Q: A tryptophan sits beside an exposed strand on the target, the small ribosomal subunit biogenesis GTPase RsgA from Alphaproteobacteria. The binder is a 93-residue minibinder.

Target: MSNGDRLAALGWRAFFADQVDPEVLAATPPARVVRVDRTSVRVTGSDFDAALPFGPDIAVGDWVLVDRGAGTVACVLDRHTVISRRAAGLDRQVVTQLIAANIDTAFIVTSCNRDFNVARLERYLVLTMDAGMEAVIVLTKADLCDDPEAYARQAGAISDRVPVVILDARDEGAMTTLAPWCGAARTVAFLGSSGVGKSTLVNALSGGLVGAETGAIRESDARGRHTTTRRELHPLPQGFSVLDTPGMRELQLTDVAGGIDDLFPDLAELAQACRFSDCAHLAEPGCALRAAVDAGEVDPDRLARWQKLAAEDRGNTERQTARRKPSGRRPQGGPRRKGR

Starting binder: MLQLIIIIKNDKDTVTQIFRLEFKGKIVYRNEYILPKDHDPKVAQELYKKFQKKREKIKKIIKKDPEEVLSWEPGSDDELGGYSDKTEYIPPN

Predicted structure:
Amino acid sequence: MSNGDRLAALGWRAFFADQVDPEVLAATPPARVVRVDRTSVRVTGSDFDAALPFGPDIAVGDWVLVDRGAGTVACVLDRHTVISRRAAGLDRQVVTQLIAANIDTAFIVTSCNRDFNVARLERYLVLTMDAGMEAVIVLTKADLCDDPEAYARQAGAISDRVPVVILDARDEGAMTTLAPWCGAARTVAFLGSSGVGKSTLVNALSGGLVGAETGAIRESDARGRHTTTRRELHPLPQGFSVLDTPGMRELQLTDVAGGIDDLFPDLAELAQACRFSDCAHLAEPGCALRAAVDAGEVDPDRLARWQKLAAEDRGNTERQTARRKPSGRRPQGGPRRKGR
Amino acid sequence: MLQLIIIIKNDKDTVTQIFRLEFKGKIVYRNEYILPKDHDPKVAQELYKKFQKKREKIKKIIKKDPEEVLSWEPGSDDELGGYSDKTEYIPPN
Repeated sequence: MSNGDRLAALGWRAFFADQVDPEVLAATPPARVVRVDRTSVRVTGSDFDAALPFGPDIAVGDWVLVDRGAGTVACVLDRHTVISRRAAGLDRQVVTQLIAANIDTAFIVTSCNRDFNVARLERYLVLTMDAGMEAVIVLTKADLCDDPEAYARQAGAISDRVPVVILDARDEGAMTTLAPWCGAARTVAFLGSSGVGKSTLVNALSGGLVGAETGAIRESDARGRHTTTRRELHPLPQGFSVLDTPGMRELQLTDVAGGIDDLFPDLAELAQACRFSDCAHLAEPGCALRAAVDAGEVDPDRLARWQKLAAEDRGNTERQTARRKPSGRRPQGGPRRKGR
Repeated sequence: MLQLIIIIKNDKDTVTQIFRLEFKGKIVYRNEYILPKDHDPKVAQELYKKFQKKREKIKKIIKKDPEEVLSWEPGSDDELGGYSDKTEYIPPN
């Protein structure tokens, strides 16, 4: 594989190349962050691999310029997509954690069984849409289900922007099935519960390379360091990259109002017709959303899910704002009320 | 809402890809492609691009006149505003 082919397989393309003068690229070669450890980042360039000191605000999937002489990250290039989540910090405070950057497509994997959950799919879709990613719902274990079409229609009703793919995760057809999203210089990721065939899909798509590398990485980290081995980017000889898996922890949604609006544009538009501008769409008089439910135009379960996502987003934003403010602010001295 | 459903079925030597669009509970587009398991992945990528172009055309028709789309018969000529309901075999290399 030539150096140009190696950079393309890592995800290098005009979006990143146009950010940097060619002489700067020659002096500080580009590399992709393939793993973030507690105290270091692992990067892969066209002809080198390195472990560099960790800097703030670096995520798996980032493109960095490397000062090879100093052994450091010189800068982080602008991202075209970014996923973040809320995580528990010290003293039960909520902190923002970067999950991954520059992922083009998320395959959101669930099974045609009791794992299937529309609300969970919607949470993944809000996150991926807000990150600027394409999303594809992948339904596995269709051969074990009497009516896989019923699951497909439920998933397909979530958004007209999101294709639903029905497949058997145990076979070698994953590359054929997912090839539309695995083009040159693309990066794809898999989201979903364990046990839905996600790792089988990753293994089939990579021709086994992801499984073998995961084993080798665990051996090199055997000194008892914390590990994020499940969040590793793997460039593949087919010319694209796979993010092994993001964390399995429960997602918290913050600052994802754009993704919520993208997933529920009909509800967002109806909400503008509510009598009161601060309507929470619960029991307020003149609520257009409640009227639409009563008229049979909106599914009440869909409305409830939208309200829960919107409330979660507002609650997490308020906690983030409170965490950023200095301790001991005078809450009883609230802002003076403005005139009309 | 125009639902996008892709069904992949694996057989001994082939993989079948079904691209389907549904609108108000009715199928308004369905094409089936039977590919060798060892086909060039670019073939599948081109078929998906063709499907996406057709999807965008159907979305524009729905915006203008959704009753036209709902009147379509399966297997009518899709160049004249009907929808395809065909099976195509993609030959090996």

How do they meet?

A: Every structure and outcome here is computed, so real binding may differ. The binder's first strand pairs with the target's strand at V164 and I166, laying binder I6 against target V165 and that tryptophan, W181. The binder's first helix covers target A179 to W181 and reaches the loop at D160.

Q: Does N10→K improve the binder's affinity for the target?

A: No, predicted affinity drops sharply. Binder N10, in the first strand, hydrogen-bonds to target D171, whereas the mutant cannot be placed reliably. Lysine might seem suited to an acidic neighbour, so the contacts leave the loss unexplained. The starting design remains the incumbent, the best so far.

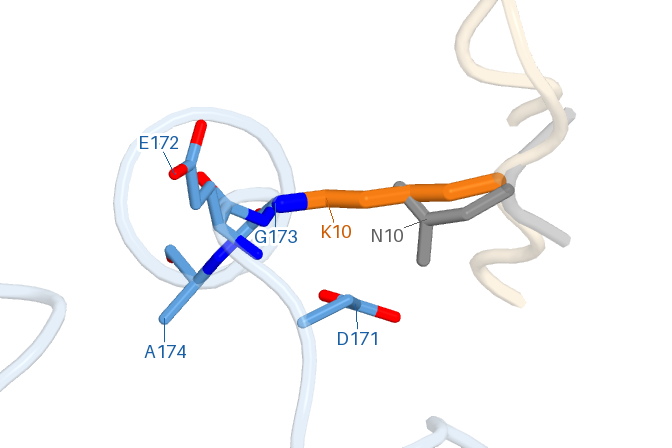
N10→K overlaid on the earlier pose near target D171, E172, G173 and A174, with the old side chain gray, the new one orange and target residues blue. Each close-up shows one of several predicted models, with close polar atoms joined by dashes; the text goes by what most predictions agree on, which may be fewer bonds.

Q: Say we put I6→Y into the binder. Gain, loss, or no real change?

A: A predicted loss. Binder I6 makes backbone hydrogen bonds with target V164 and I166 while its side chain rests on V165 and W181. With tyrosine the binding mode becomes uncertain, perhaps because the larger ring cannot fit while the strands stay paired. I6 stays.

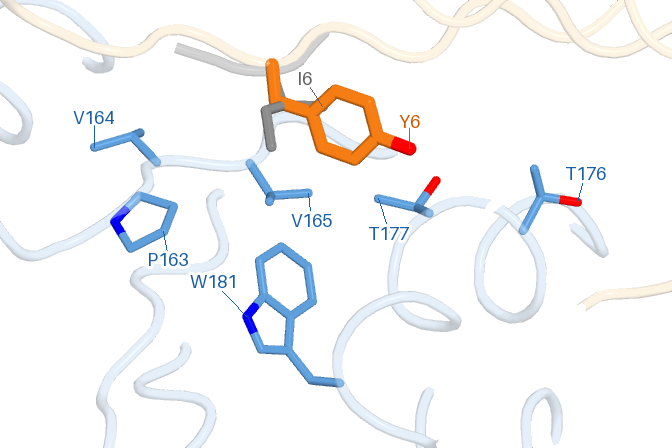
I6→Y near target V164, V165, T177 and W181.

Q: What does R55→Y do to affinity?

A: Raises it, in the prediction. Both residues, on the binder's first helix, hydrogen-bond to the backbone of target D160. The differences lie elsewhere: binder K59 gains a salt bridge with D160, Y48 a hydrogen bond to W181, and A44 a contact with P180, while Q45 stops resting on A179. Tyrosine may seat the whole helix better. This mutant becomes the incumbent.

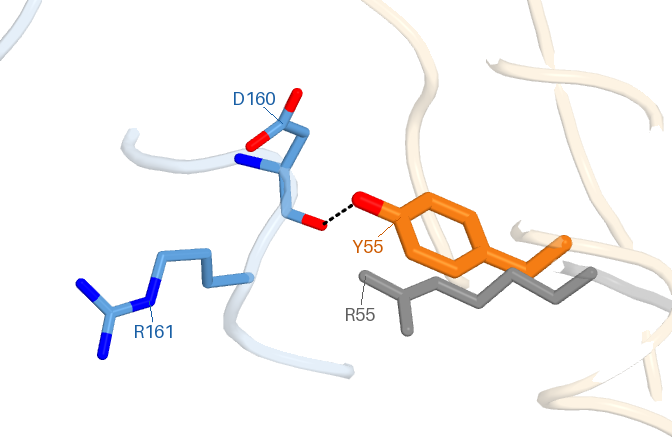
R55→Y beside target D160 and R161.

Q: Does L4→F improve affinity?

A: No, modelled affinity falls a long way. Binder L4, in the first strand, lies against target D160 and P163 and pairs with the V164 backbone. The mutant has no dependable placement, which suggests that a rigid aromatic ring is too bulky here. The change is dropped.

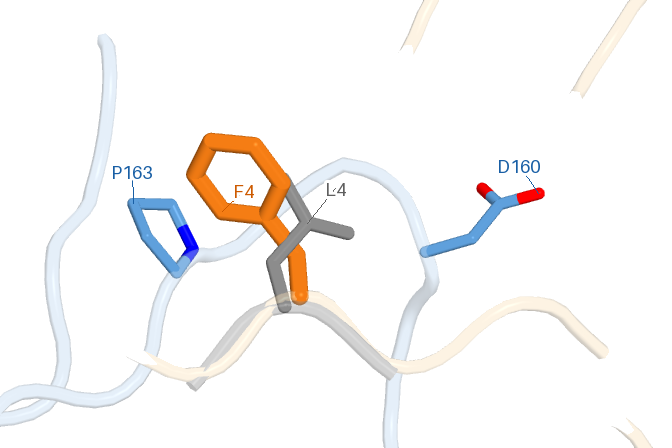
L4→F beside target D160 and P163.

Q: Suppose we make L2→H. Gain, loss, or no real change?

A: A large computed loss. L2, in the loop before the binder's first strand, only grazes target D160, yet histidine leaves the complex without a trustworthy arrangement. So faint a contact does not explain the result. The incumbent keeps L2.

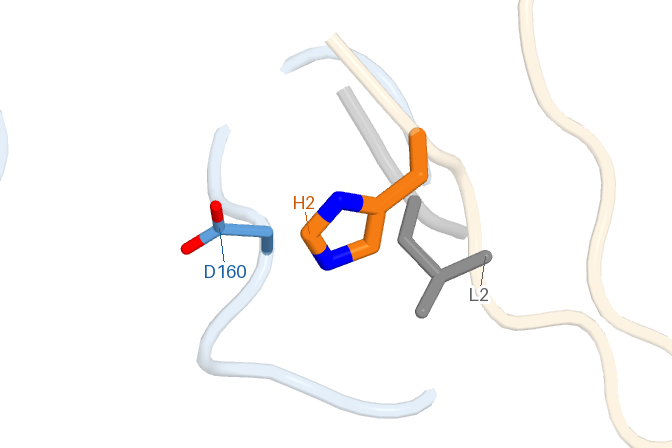
L2→H near target D160.

Q: What does N10→I do to affinity?

A: It is predicted to raise it. In the incumbent, binder N10 lies against target M175 and T176. I10 instead makes backbone hydrogen bonds with D168, R170 and D171 and touches A169, G173 and T177. Binder K37 also gains a salt bridge with D171 and a hydrogen bond to the E172 backbone. Replacing asparagine seems to let this end of the strand settle against the target's loop. The change is carried forward with Y55.

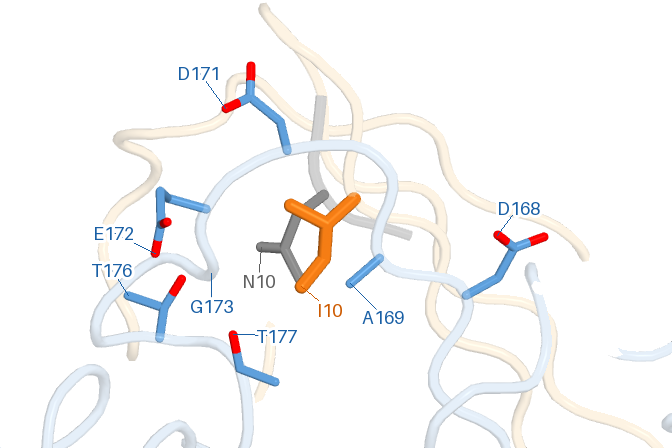
N10→I among target D168, A169, D171, G173 and T177.

Q: Does L4→Q improve affinity?

A: Yes, predicted affinity improves. Binder Q4 keeps the contact with target P163 and the pairing with V164, and it hydrogen-bonds to the backbone of D160, a residue leucine only leans on. Binder I8 now reaches W181, A44 reaches A179 and Q45 reaches G183, while K9 eases off D168 and I10 off G173. The benefit may come from this wider adjustment. Q4 joins I10 and Y55 in the incumbent.

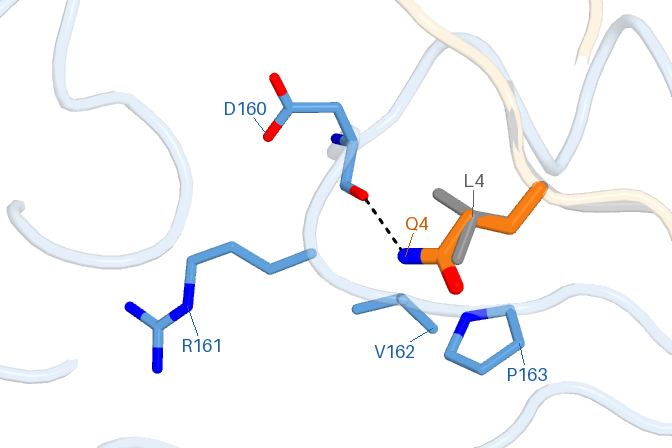
L4→Q beside target D160, R161, V162 and P163.

Q: Say we introduce I10→S. Gain, loss, or no real change?

A: No real change is expected. Binder S10 keeps the backbone bonds to target D168 and R170 but gives up the one to D171, along with isoleucine's contacts with A169 and T177. Binder I8 picks up T177, which may compensate. A large hydrophobic side chain appears unnecessary at position 10, though I10 stays.

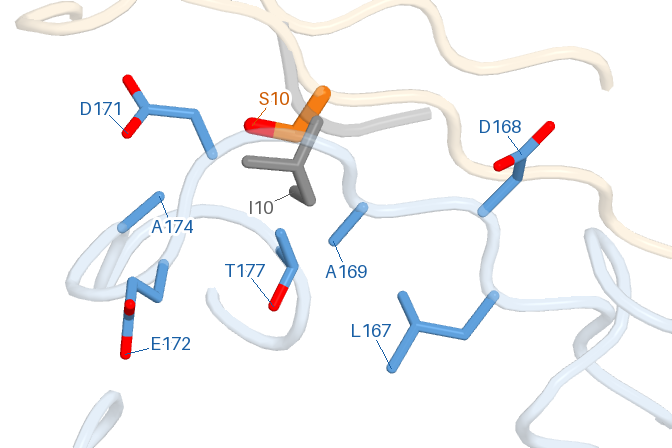
I10→S near target D168, A169, D171 and T177.

Q: What does A44→E do to affinity?

A: Reduces it, as modelled. Either residue, on the binder's first helix, touches target A179 and P180. However, binder I8 moves from W181 to T177, K37 loses a backbone hydrogen bond with T176, and Q45 leaves G183, although K9 gains D168. A long charged side chain probably suits this small nonpolar patch less well than alanine, which is retained.

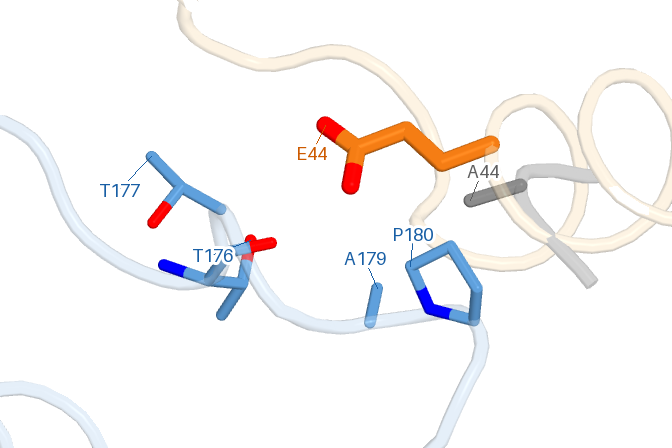
A44→E near target T176, T177, A179 and P180.

Q: Does I10→P improve affinity?

A: No, computed affinity is steady. Proline has no backbone NH to donate, and the hydrogen bonds to target D168, R170 and D171 disappear. Binder P10 nestles against L167, A169 and G173 instead, while I8 gains T177 and K9 gains D168. Those backbone bonds therefore look replaceable. The incumbent stands.

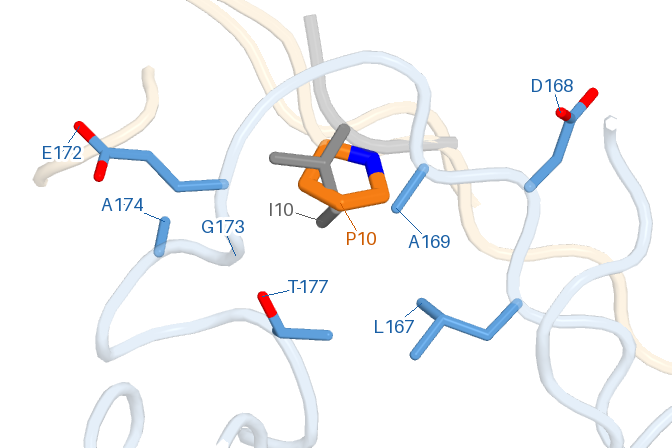
I10→P near target L167, D168, A169 and G173.

Q: Suppose we build in I8→K. Gain, loss, or no real change?

A: A large predicted loss. Binder I8, in the first strand, sits against target V165, L167 and W181. Lysine keeps the backbone pairing with I166 and D168 but abandons those side chains to touch T177 and hydrogen-bond to its backbone. Binder K37 also loses its hold on A174 and T176. Strand pairing apparently cannot make up for a charge at this hydrophobic patch, and I8 stays.

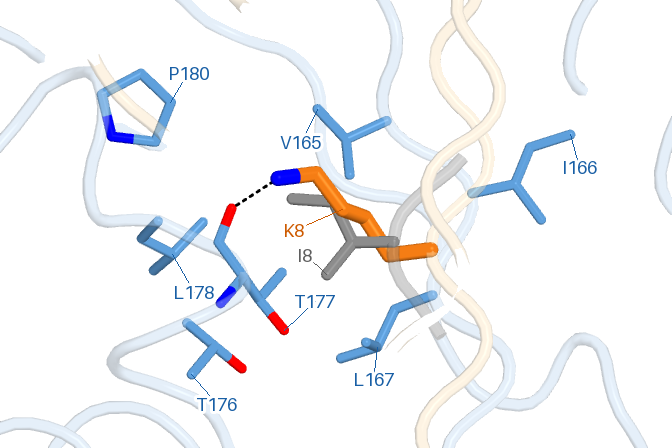
I8→K among target V165, I166, L167 and T177.

Q: What does Q3→M do to affinity?

A: Leaves it about where it is, by prediction. Binder Q3, early in the first strand, hydrogen-bonds to the backbone of target R153 and touches G156. Methionine lies along G156 and A157 in the same helix, plausibly an even trade of a polar bond for nonpolar contact. The change is not adopted.

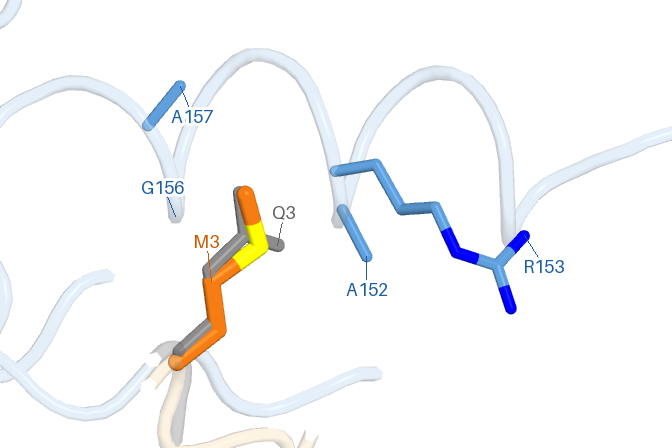
Q3→M beside target A152, R153, G156 and A157.

Q: Does Q4→I improve affinity?

A: No, modelled affinity holds steady. Binder I4 retains the contact with target P163 and the pairing with V164 but lacks the hydrogen bond to D160. Further along, binder K9 gains D168 and I10 gains L167. The D160 bond thus seems dispensable, and the local contacts do not explain why isoleucine matches glutamine when leucine falls short. Q4 remains.

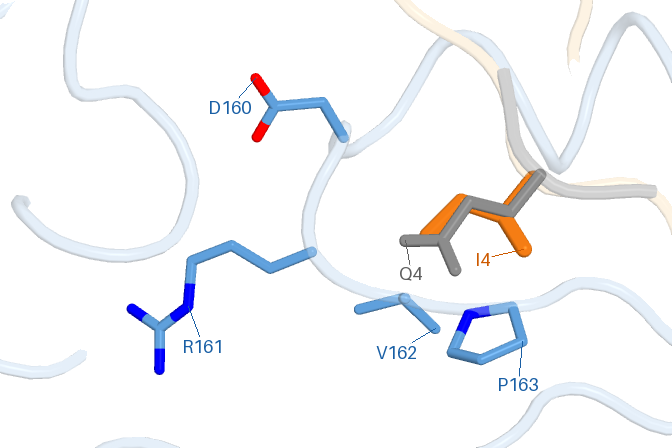
Q4→I beside target D160, R161, V162 and P163.

Q: Say we make K9→L. Gain, loss, or no real change?

A: No real change in predicted binding. K9, in the binder's first strand, just brushes target D168, while leucine rests against D168 and R170. Extra nonpolar contact with charged loop residues probably offers little. The incumbent keeps K9.

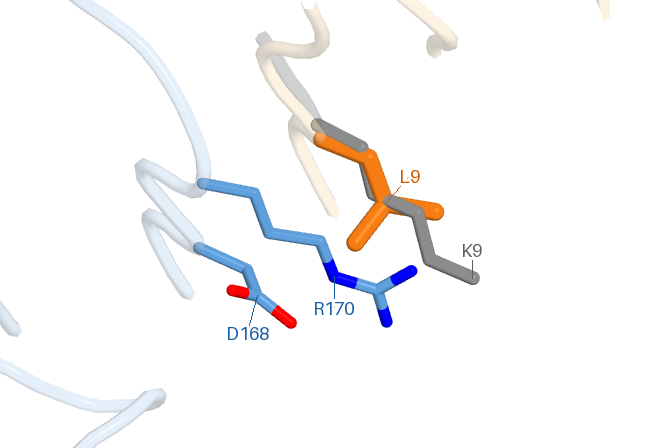
K9→L near target D168 and R170.

Q: What does Q17→A do to affinity?

A: It is expected to reduce it. Q17, in the binder's second strand, skims target P180, and alanine makes no consistent contact. Binder I8 shifts from W181 to T177, A44 leaves A179, and K37 loses its backbone bond with T176, although H39 gains a hydrogen bond there and K9 meets D168. Glutamine may help position its neighbours, making the effect indirect. It is kept.

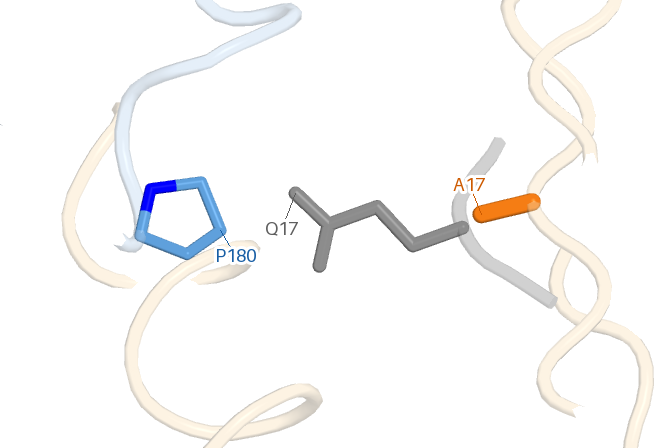
Q17→A near target P180.

Q: Does K37→M improve affinity?

A: No, predicted affinity stays level. K37, in a binder loop, forms a salt bridge with target D171, touches A174 and has a backbone hydrogen bond with T176. Methionine keeps only that last bond and settles against T176, while binder I10 loses its bond to R170 and I8 gains T177. The salt bridge seems optional, and the incumbent is unchanged.

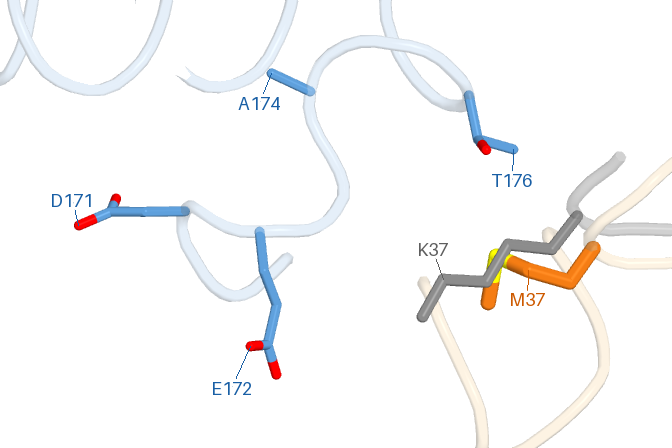
K37→M near target D171, E172, A174 and T176.

Q: Which design comes out best overall?

A: The one carrying L4→Q, N10→I and R55→Y. It is predicted to bind far better than the start, and its interface is modelled with confidence.

Final binder: MLQQIIIIKIDKDTVTQIFRLEFKGKIVYRNEYILPKDHDPKVAQELYKKFQKKYEKIKKIIKKDPEEVLSWEPGSDDELGGYSDKTEYIPPN

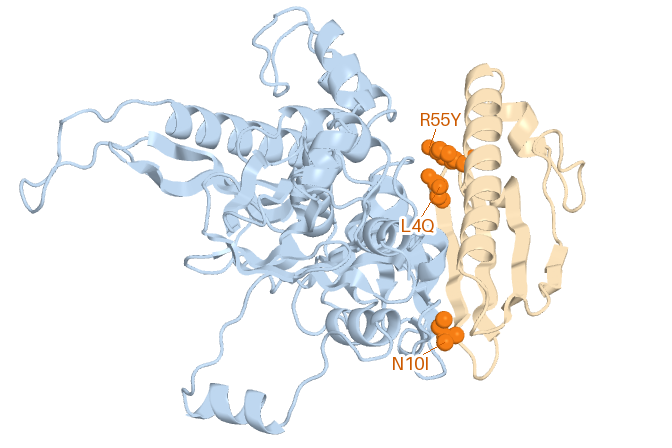
The whole final complex, with the target pale blue, the binder pale orange and the side chains that differ from the start as orange spheres.

Q: What does this target want from a binder?

A: The predictions favor a strand that pairs with target V164 to D168, with aliphatic side chains such as isoleucine at binder positions 6 and 8 covering V165, L167 and W181. Beside it they favor a helix with small A44 against target A179 and P180, Y48 on W181, and Y55 and K59 at D160.

At binder position 4, glutamine and isoleucine do about equally well. At position 10, isoleucine improves on asparagine, and serine or proline can stand in for it. Positions 3, 9 and 37 accept the nonpolar replacements tried, without benefit.

The predictions argue against tyrosine at binder position 6, phenylalanine at 4, lysine at 8 or 10, and glutamate at 44. They also favor keeping binder L2 and Q17, even though both hardly meet the target.